User: The target is an ArsR family transcriptional regulator from Clostridia. The site spans a helical patch and neighboring strands and loops.

Target sequence: MITMNHIETIKALGDNTRFKIIELLISHDYCVGALANNLGLTKAAVSQHLKVLRQAGIVWGEKRGYFTHYTVNKEVLKELSELFFELHKQSRVENTTCNKGCHNK

Starting minibinder: GRRRRRRAYRRILARLRRIFRENGLNEIANLLLAVIDIIDDDDDLIGDAELEDITIDAISSGARRWRKKKKKKKQ

Folding the sequences together gives this model.
């Protein structure tokens, strides 16, 4: 069963920039400046994307001296992978009562 | 303290944003709005020095983009 948290997580990840941010943060301990440089974006734009990811629970931030550093919540990613794998495993219910405009062959 | 400094900073940025918008410098204005949104974030995660760094980056980037557009118009 898909919860509201799963939907918000999927919405947050459904952006090219935010997905790239996740990929970078999984591999690197980056602050906003490093992310902005890597992505060719302003620091303000990256901060807005990080806010969406934080509000969805996908990343969390911590002040480390001058800069804030971000960490991916891998348990959220694990939960999504389990959800998608379960959907992949489910079989269609076979029936012969197909409506017009839909074709089961 | 910090809250008073942030309110004052926010007011300055809001005024600058309006001036830029009224003069057709929308890219700078939009970047400043993004900084204002960071100030309005209720978790106070980003410190004052980092906020200043982000602001300078926004203005510098917007100014570079504006100069590029102005140079293309003259050509």
């Amino acid at each position: 069963m898909i919860t509201m948290n799963h939907i918000e997580t999927i919405k947050a990840l459904g952006d090219n920039t935010r997905f790239k941010i996740i990929e970078l943060l999984i591999s690197h301990d980056y602050c906003v400046g490093a992310l902005a440089n890597n992505l060719g974006l302003t620091k303000a734009a990256v901060s807005q994307h990080l806010k969406v990811l934080r509000q969805a629970g996908i990343v969390w931030g911590e002040k480390r001296g001058y800069f804030t550093h971000y960490t991916v919540n891998k348990e959220v990613l694990k939960e999504l992978s389990e959800l998608f794998f379960e959907l992949h495993k489910q079989s269609r219910v076979e029936n012969t009562t197909c409506n017009k405009g839909c074709h089961n062959k | 303290g910090r809250r008073r400094r942030r309110r004052a900073y926010r007011r300055i940025l809001a005024r600058l944003r309006r001036i830029f918008r009224e003069n057709g410098l929308n890219e700078i204005a939009n970047l400043l709005l993004a900084v204002i949104d960071i100030i309005d974030d209720d978790d106070d995660l980003i410190g004052d020095a980092e906020l200043e760094d982000i602001t300078i980056d926004a203005i510098s980037s917007g100014a570079r983009r504006w100069r590029k557009k102005k140079k293309k118009k003259k050509q």

How do they fit together?

Expert: All structures and binding outcomes here are computer predictions, not measurements. On the binder's second helix, L31 meets target T42, A34 and D37 meet Q48, and I38 meets S47. Binder D41 and D43 form salt bridges with target R54. In the binder's loop, L45 nestles among target R54, G61, T68 and Y70. On its third helix, E50 hydrogen-bonds to target T68, while D53 and D57 engage K43. This is the first parent sequence, and any candidate that improves on the parent replaces it.

User: What do the binder swaps A34→T, V35→A and D44→P do?

Expert: Computed binding goes up, making this the parent sequence. Position 34 shifts from target Q48 to A44, and binder I38 picks up Q48. A35 still grazes target A44. P44 keeps the backbone hydrogen bond to target K63 and may stiffen the loop, though no single swap can take the credit.

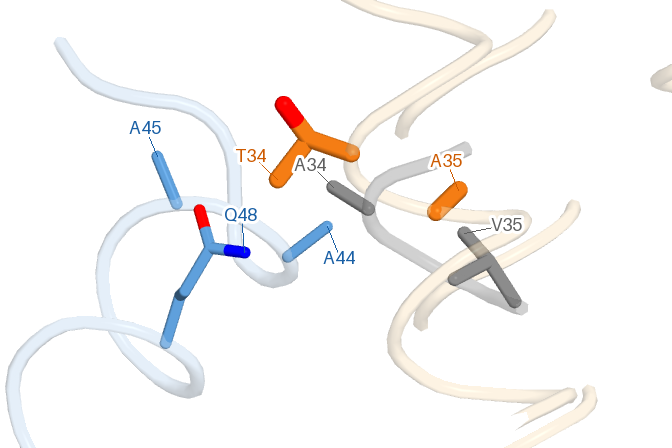
A34→T and V35→A near target A44, A45 and Q48, with old side chains gray, new ones orange and target residues blue. Throughout, dashed lines are the polar contacts of just the one model drawn; some don't hold up in repeat predictions, and the text doesn't count them.

User: What about D37→P and I38→F?

Expert: They are predicted to be very damaging, leaving no reliable binding arrangement. Proline may disrupt the second helix, and phenylalanine may be too bulky where I38 fits against target A44, S47 and Q48.

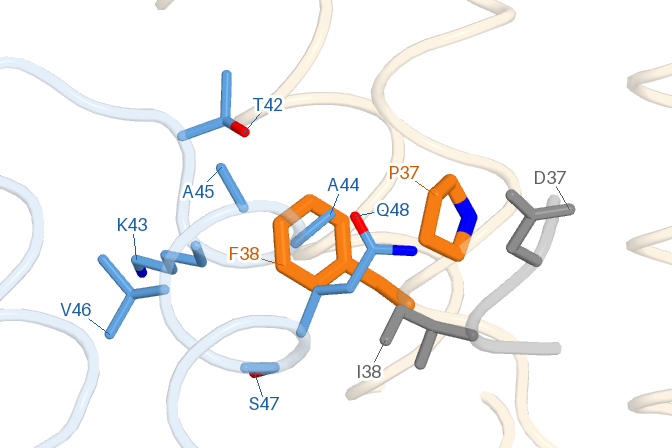
I38→F and D37→P overlaid on the parent pose, near target A44, S47 and Q48.

User: And T34→I, L45→R, I46→N and E50→K?

Expert: The calculation strongly disfavors them and finds no convincing complex. Arginine puts a charge in leucine's partly nonpolar niche, and lysine cannot accept hydrogen bonds from target T68 as glutamate can. Either could contribute.

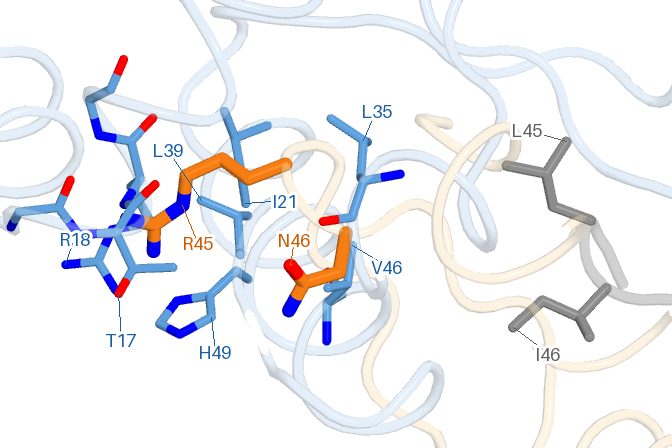
L45→R and I46→N overlaid on the parent pose, with target residues including N16, R18 and F19.

User: How about L45→I and I46→L?

Expert: Both are predicted to be tolerated, without gain, so the parent stays. I45 retains target R54, G61 and the backbone bond to T68, but loses E62 and Y70. Position 46 remains peripheral. A similar hydrophobic side chain seems sufficient at 45.

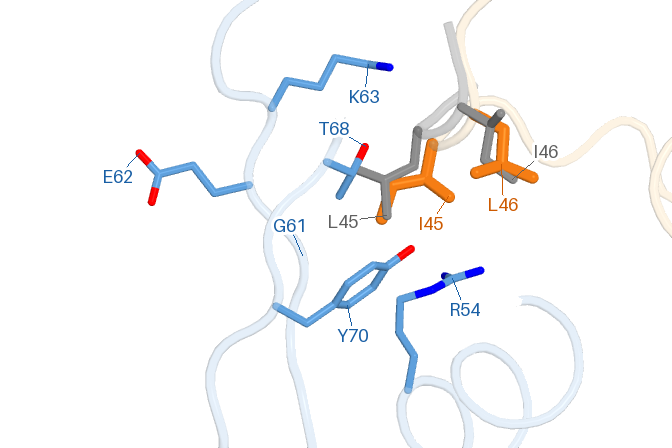
L45→I and I46→L beside target R54, G61, T68 and Y70.

User: What happens with A35→G, E50→N, D53→S and D57→S?

Expert: Computed binding goes down sharply, with no dependable placement. The candidate removes three carboxylates that engage target T68 and K43, including a salt bridge to that lysine. Glycine may also loosen the second helix.

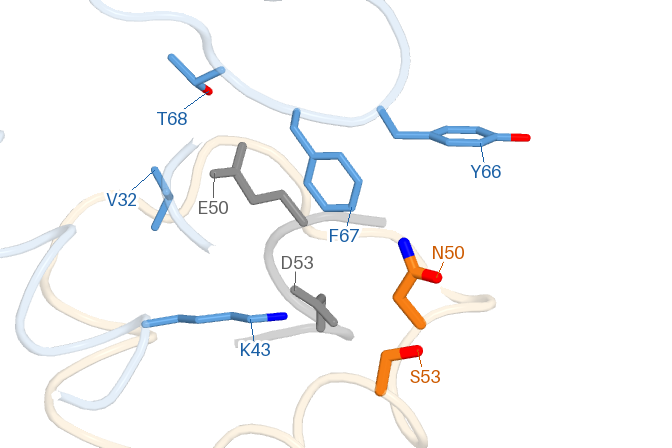
E50→N and D53→S overlaid on the parent pose, near target K43, F67 and T68.

User: And I38→V with S61→T?

Expert: The modelled interaction gets stronger, and both swaps carry forward. The smaller V38 releases target S47 but keeps A44 and Q48, while binder D41 gains a hydrogen bond to Q48. T61, with its extra methyl group, rests against target T42, which serine only skims. Either adjustment could improve the fit.

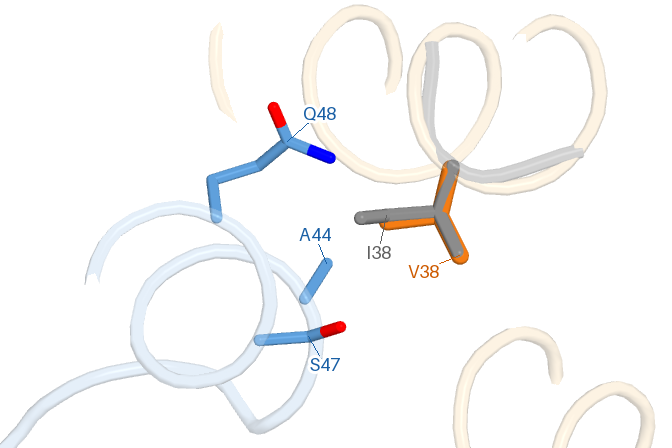
I38→V beside target A44, S47 and Q48.

User: What about D37→N and S60→R?

Expert: Computed binding is about level, so neither is kept. Position 37 only brushes target Q48, charged or neutral, and position 60 makes no lasting contact.

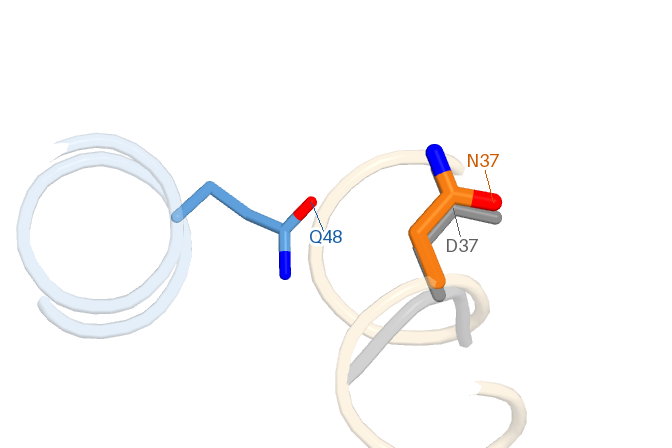
D37→N beside target Q48.

User: How do I19→R, L32→V, A63→K and K73→R fare?

Expert: Together they are predicted to be advantageous, and they join the parent sequence. None touches the target consistently before or after, so the contacts do not explain the gain.

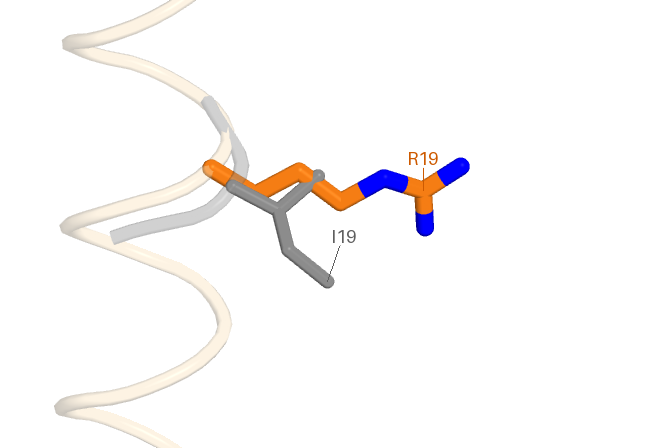
I19→R, with no target residue close enough to draw.

User: And T34→L, V38→S and I46→Q?

Expert: These are expected to hurt badly, and no credible complex emerges. Binder T34 and V38 both lie against target A44 and Q48. Leucine may crowd that patch, while serine gives up nonpolar surface. I46 has only glancing contacts to lose.

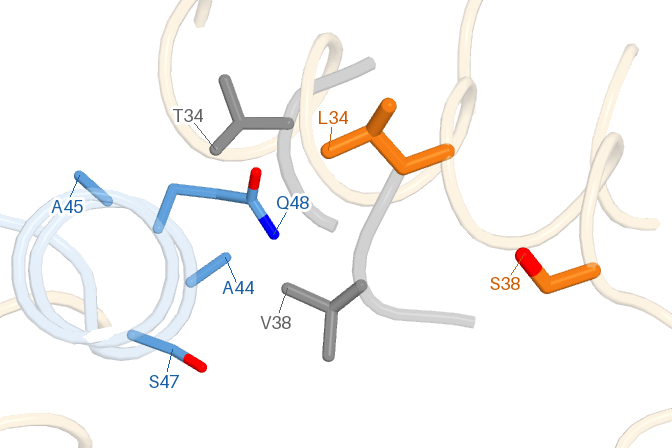
T34→L and V38→S overlaid on the parent pose, near target A44 and Q48.

User: What about N30→D and W66→Y?

Expert: The modelled interaction hardly changes, and the parent stands. Neither binder position engages the target steadily with either side chain.

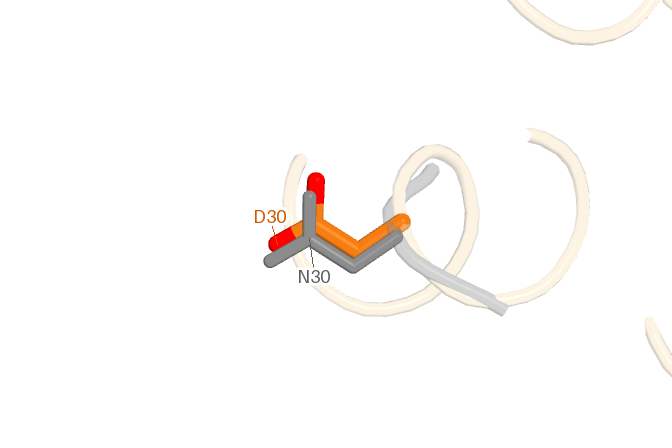
N30→D, with no target residue near enough to show.

User: And L33→Q with K69→A?

Expert: The pair is predicted to be tolerated but is not adopted. Both sit outside the interface, and a new contact between binder I54 and target K43 brings no clear benefit.

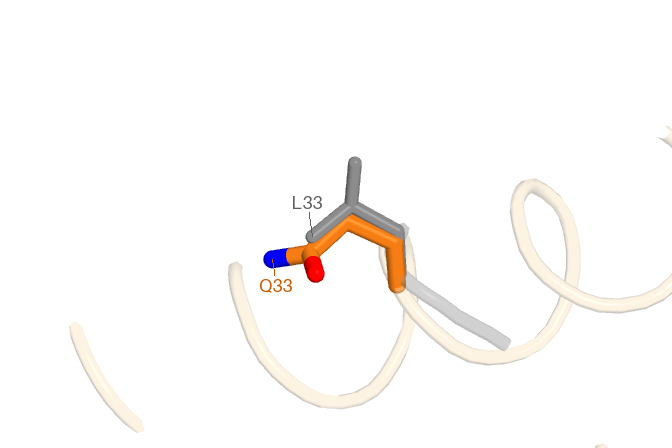
L33→Q, with no target residue within drawing range.

User: What do D37→N and K74→N do?

Expert: Computed binding holds steady, leaving the parent in place. N37 still skims target Q48, and position 74 has no stable partner. Added contacts from binder T34 to target A45 and binder I54 to target K43 make little apparent difference.

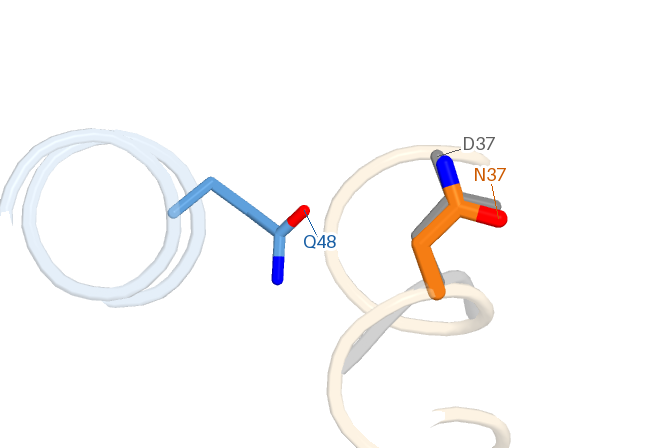
D37→N next to target Q48.

User: How about A35→K, D37→E, V38→L and D43→Y?

Expert: This candidate is heavily disfavored by the calculation, with no trustworthy arrangement. Tyrosine removes the charge that pairs with target R54, and larger side chains at 35 and 38 may crowd target A44.

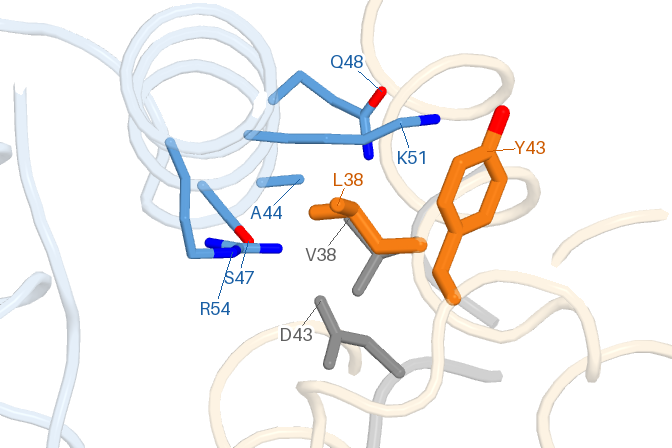
V38→L and D43→Y overlaid on the parent pose, near target A44, Q48 and R54.

User: And V38→N, D43→L and D57→Y?

Expert: The modelled interaction gets far weaker, and the binder's placement becomes uncertain. Asparagine makes a nonpolar contact polar, leucine cannot form a salt bridge with target R54, and tyrosine replaces the aspartate bonded to target K43's backbone. Their effects cannot be separated.

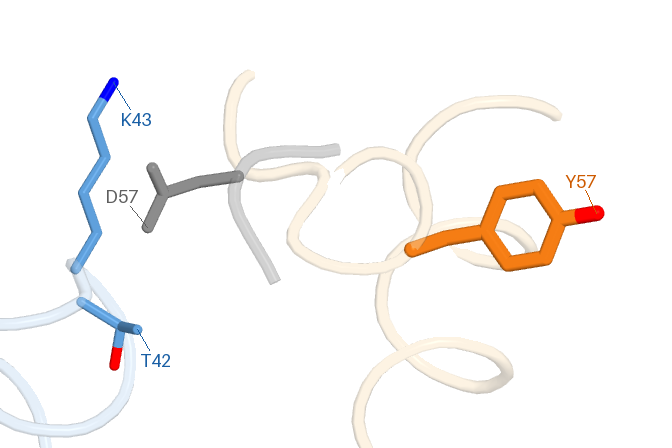
D57→Y overlaid on the parent pose, near target T42 and K43.

User: What about L33→Q, T34→A and D37→N?

Expert: They are expected neither to help nor to hurt, so the parent remains. A34 keeps target A44 but loses Q48, while positions 33 and 37 still contribute little contact. Threonine's hydroxyl therefore seems dispensable at 34.

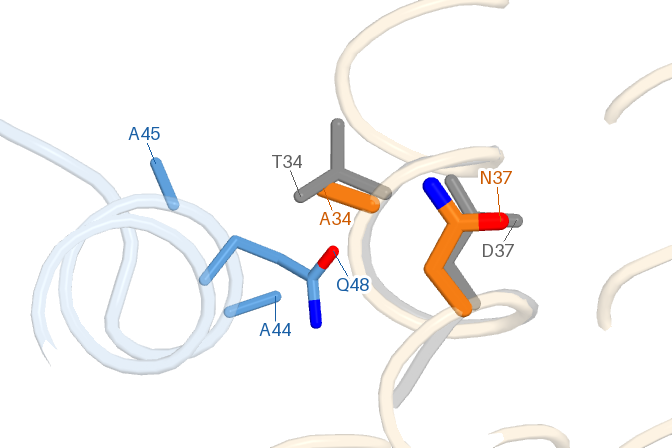
T34→A and D37→N beside target A44, A45 and Q48.

User: And L31→F, L45→E and G47→P?

Expert: Computed binding goes down. F31 still meets target T42, and P47 gains contact with K63, Y66 and F67. However, E45 keeps only target R54 and the backbone bond to T68, and binder E50 loses a hydrogen bond to T68. Those losses plausibly outweigh proline's additions.

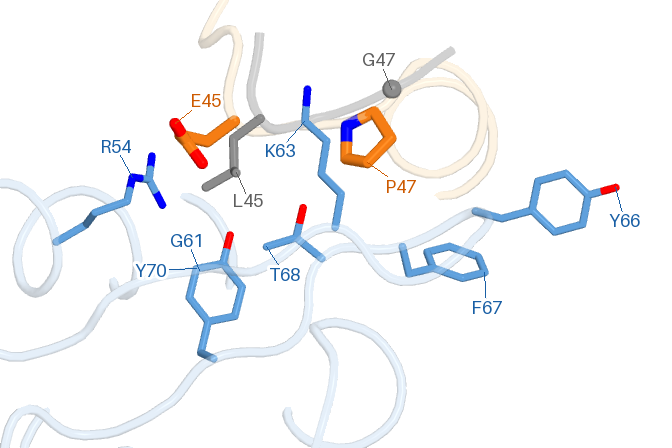
L45→E and G47→P near target R54, K63, Y66, F67 and T68.

User: What happens with A35→L, L45→A, A49→N and E50→D?

Expert: The set is predicted to be severely damaging. N49 gains a hydrogen bond to target Y66's backbone, and D50 preserves the bonds to T68. But the short A45 loses side-chain contact with target R54, G61 and T68, probably leaving the niche underfilled. L35 makes no steady contact, and binder T34, V38 and P44 lose target A44, Q48 and K63, respectively.

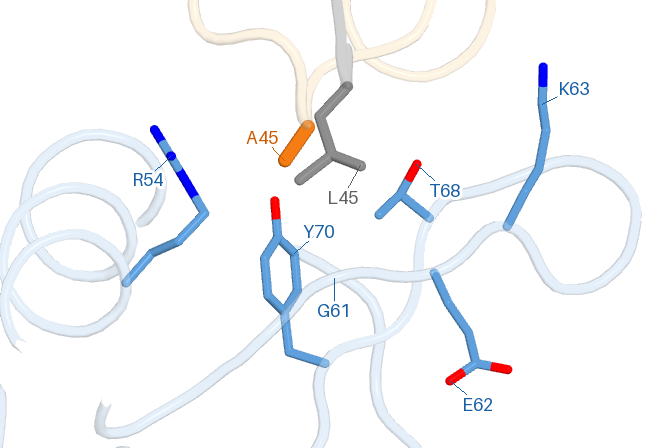
L45→A near target R54, G61, T68 and Y70.

User: Which design comes out best overall?

Expert: The one carrying I19→R, L32→V, A34→T, V35→A, I38→V, D44→P, S61→T, A63→K and K73→R. Its computed binding is far better than the starting design's, and its interface is predicted with confidence.

Final sequence: GRRRRRRAYRRILARLRRRFRENGLNEIANLVLTAIDVIDDDDPLIGDAELEDITIDAISTGKRRWRKKKKKRKQ

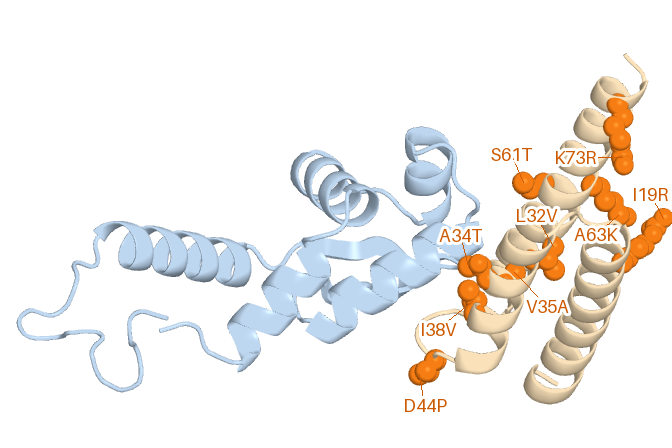
The final complex, with the target pale blue, the binder pale orange and side chains differing from the start as orange spheres.

User: What does this target want from a binder?

Expert: The predictions favor a hydrophobic anchor flanked by acidic residues. Binder position 45 suits leucine or isoleucine, seated against target R54, G61 and T68. Binder D41 and D43 pair with target K51 and R54, binder D53 and D57 hold target K43, and binder E50 hydrogen-bonds to target T68. Compact side chains suit the patch around target A44 and Q48: threonine or alanine at 34, alanine at 35 and valine at 38. Binder L31 and T61 cover target T42.

The predictions argue against a charged or tiny residue at 45, loss of the interface acids, bulky or polar residues at 38, and proline within the second helix. Each of these warnings is inferred from swaps made in combination.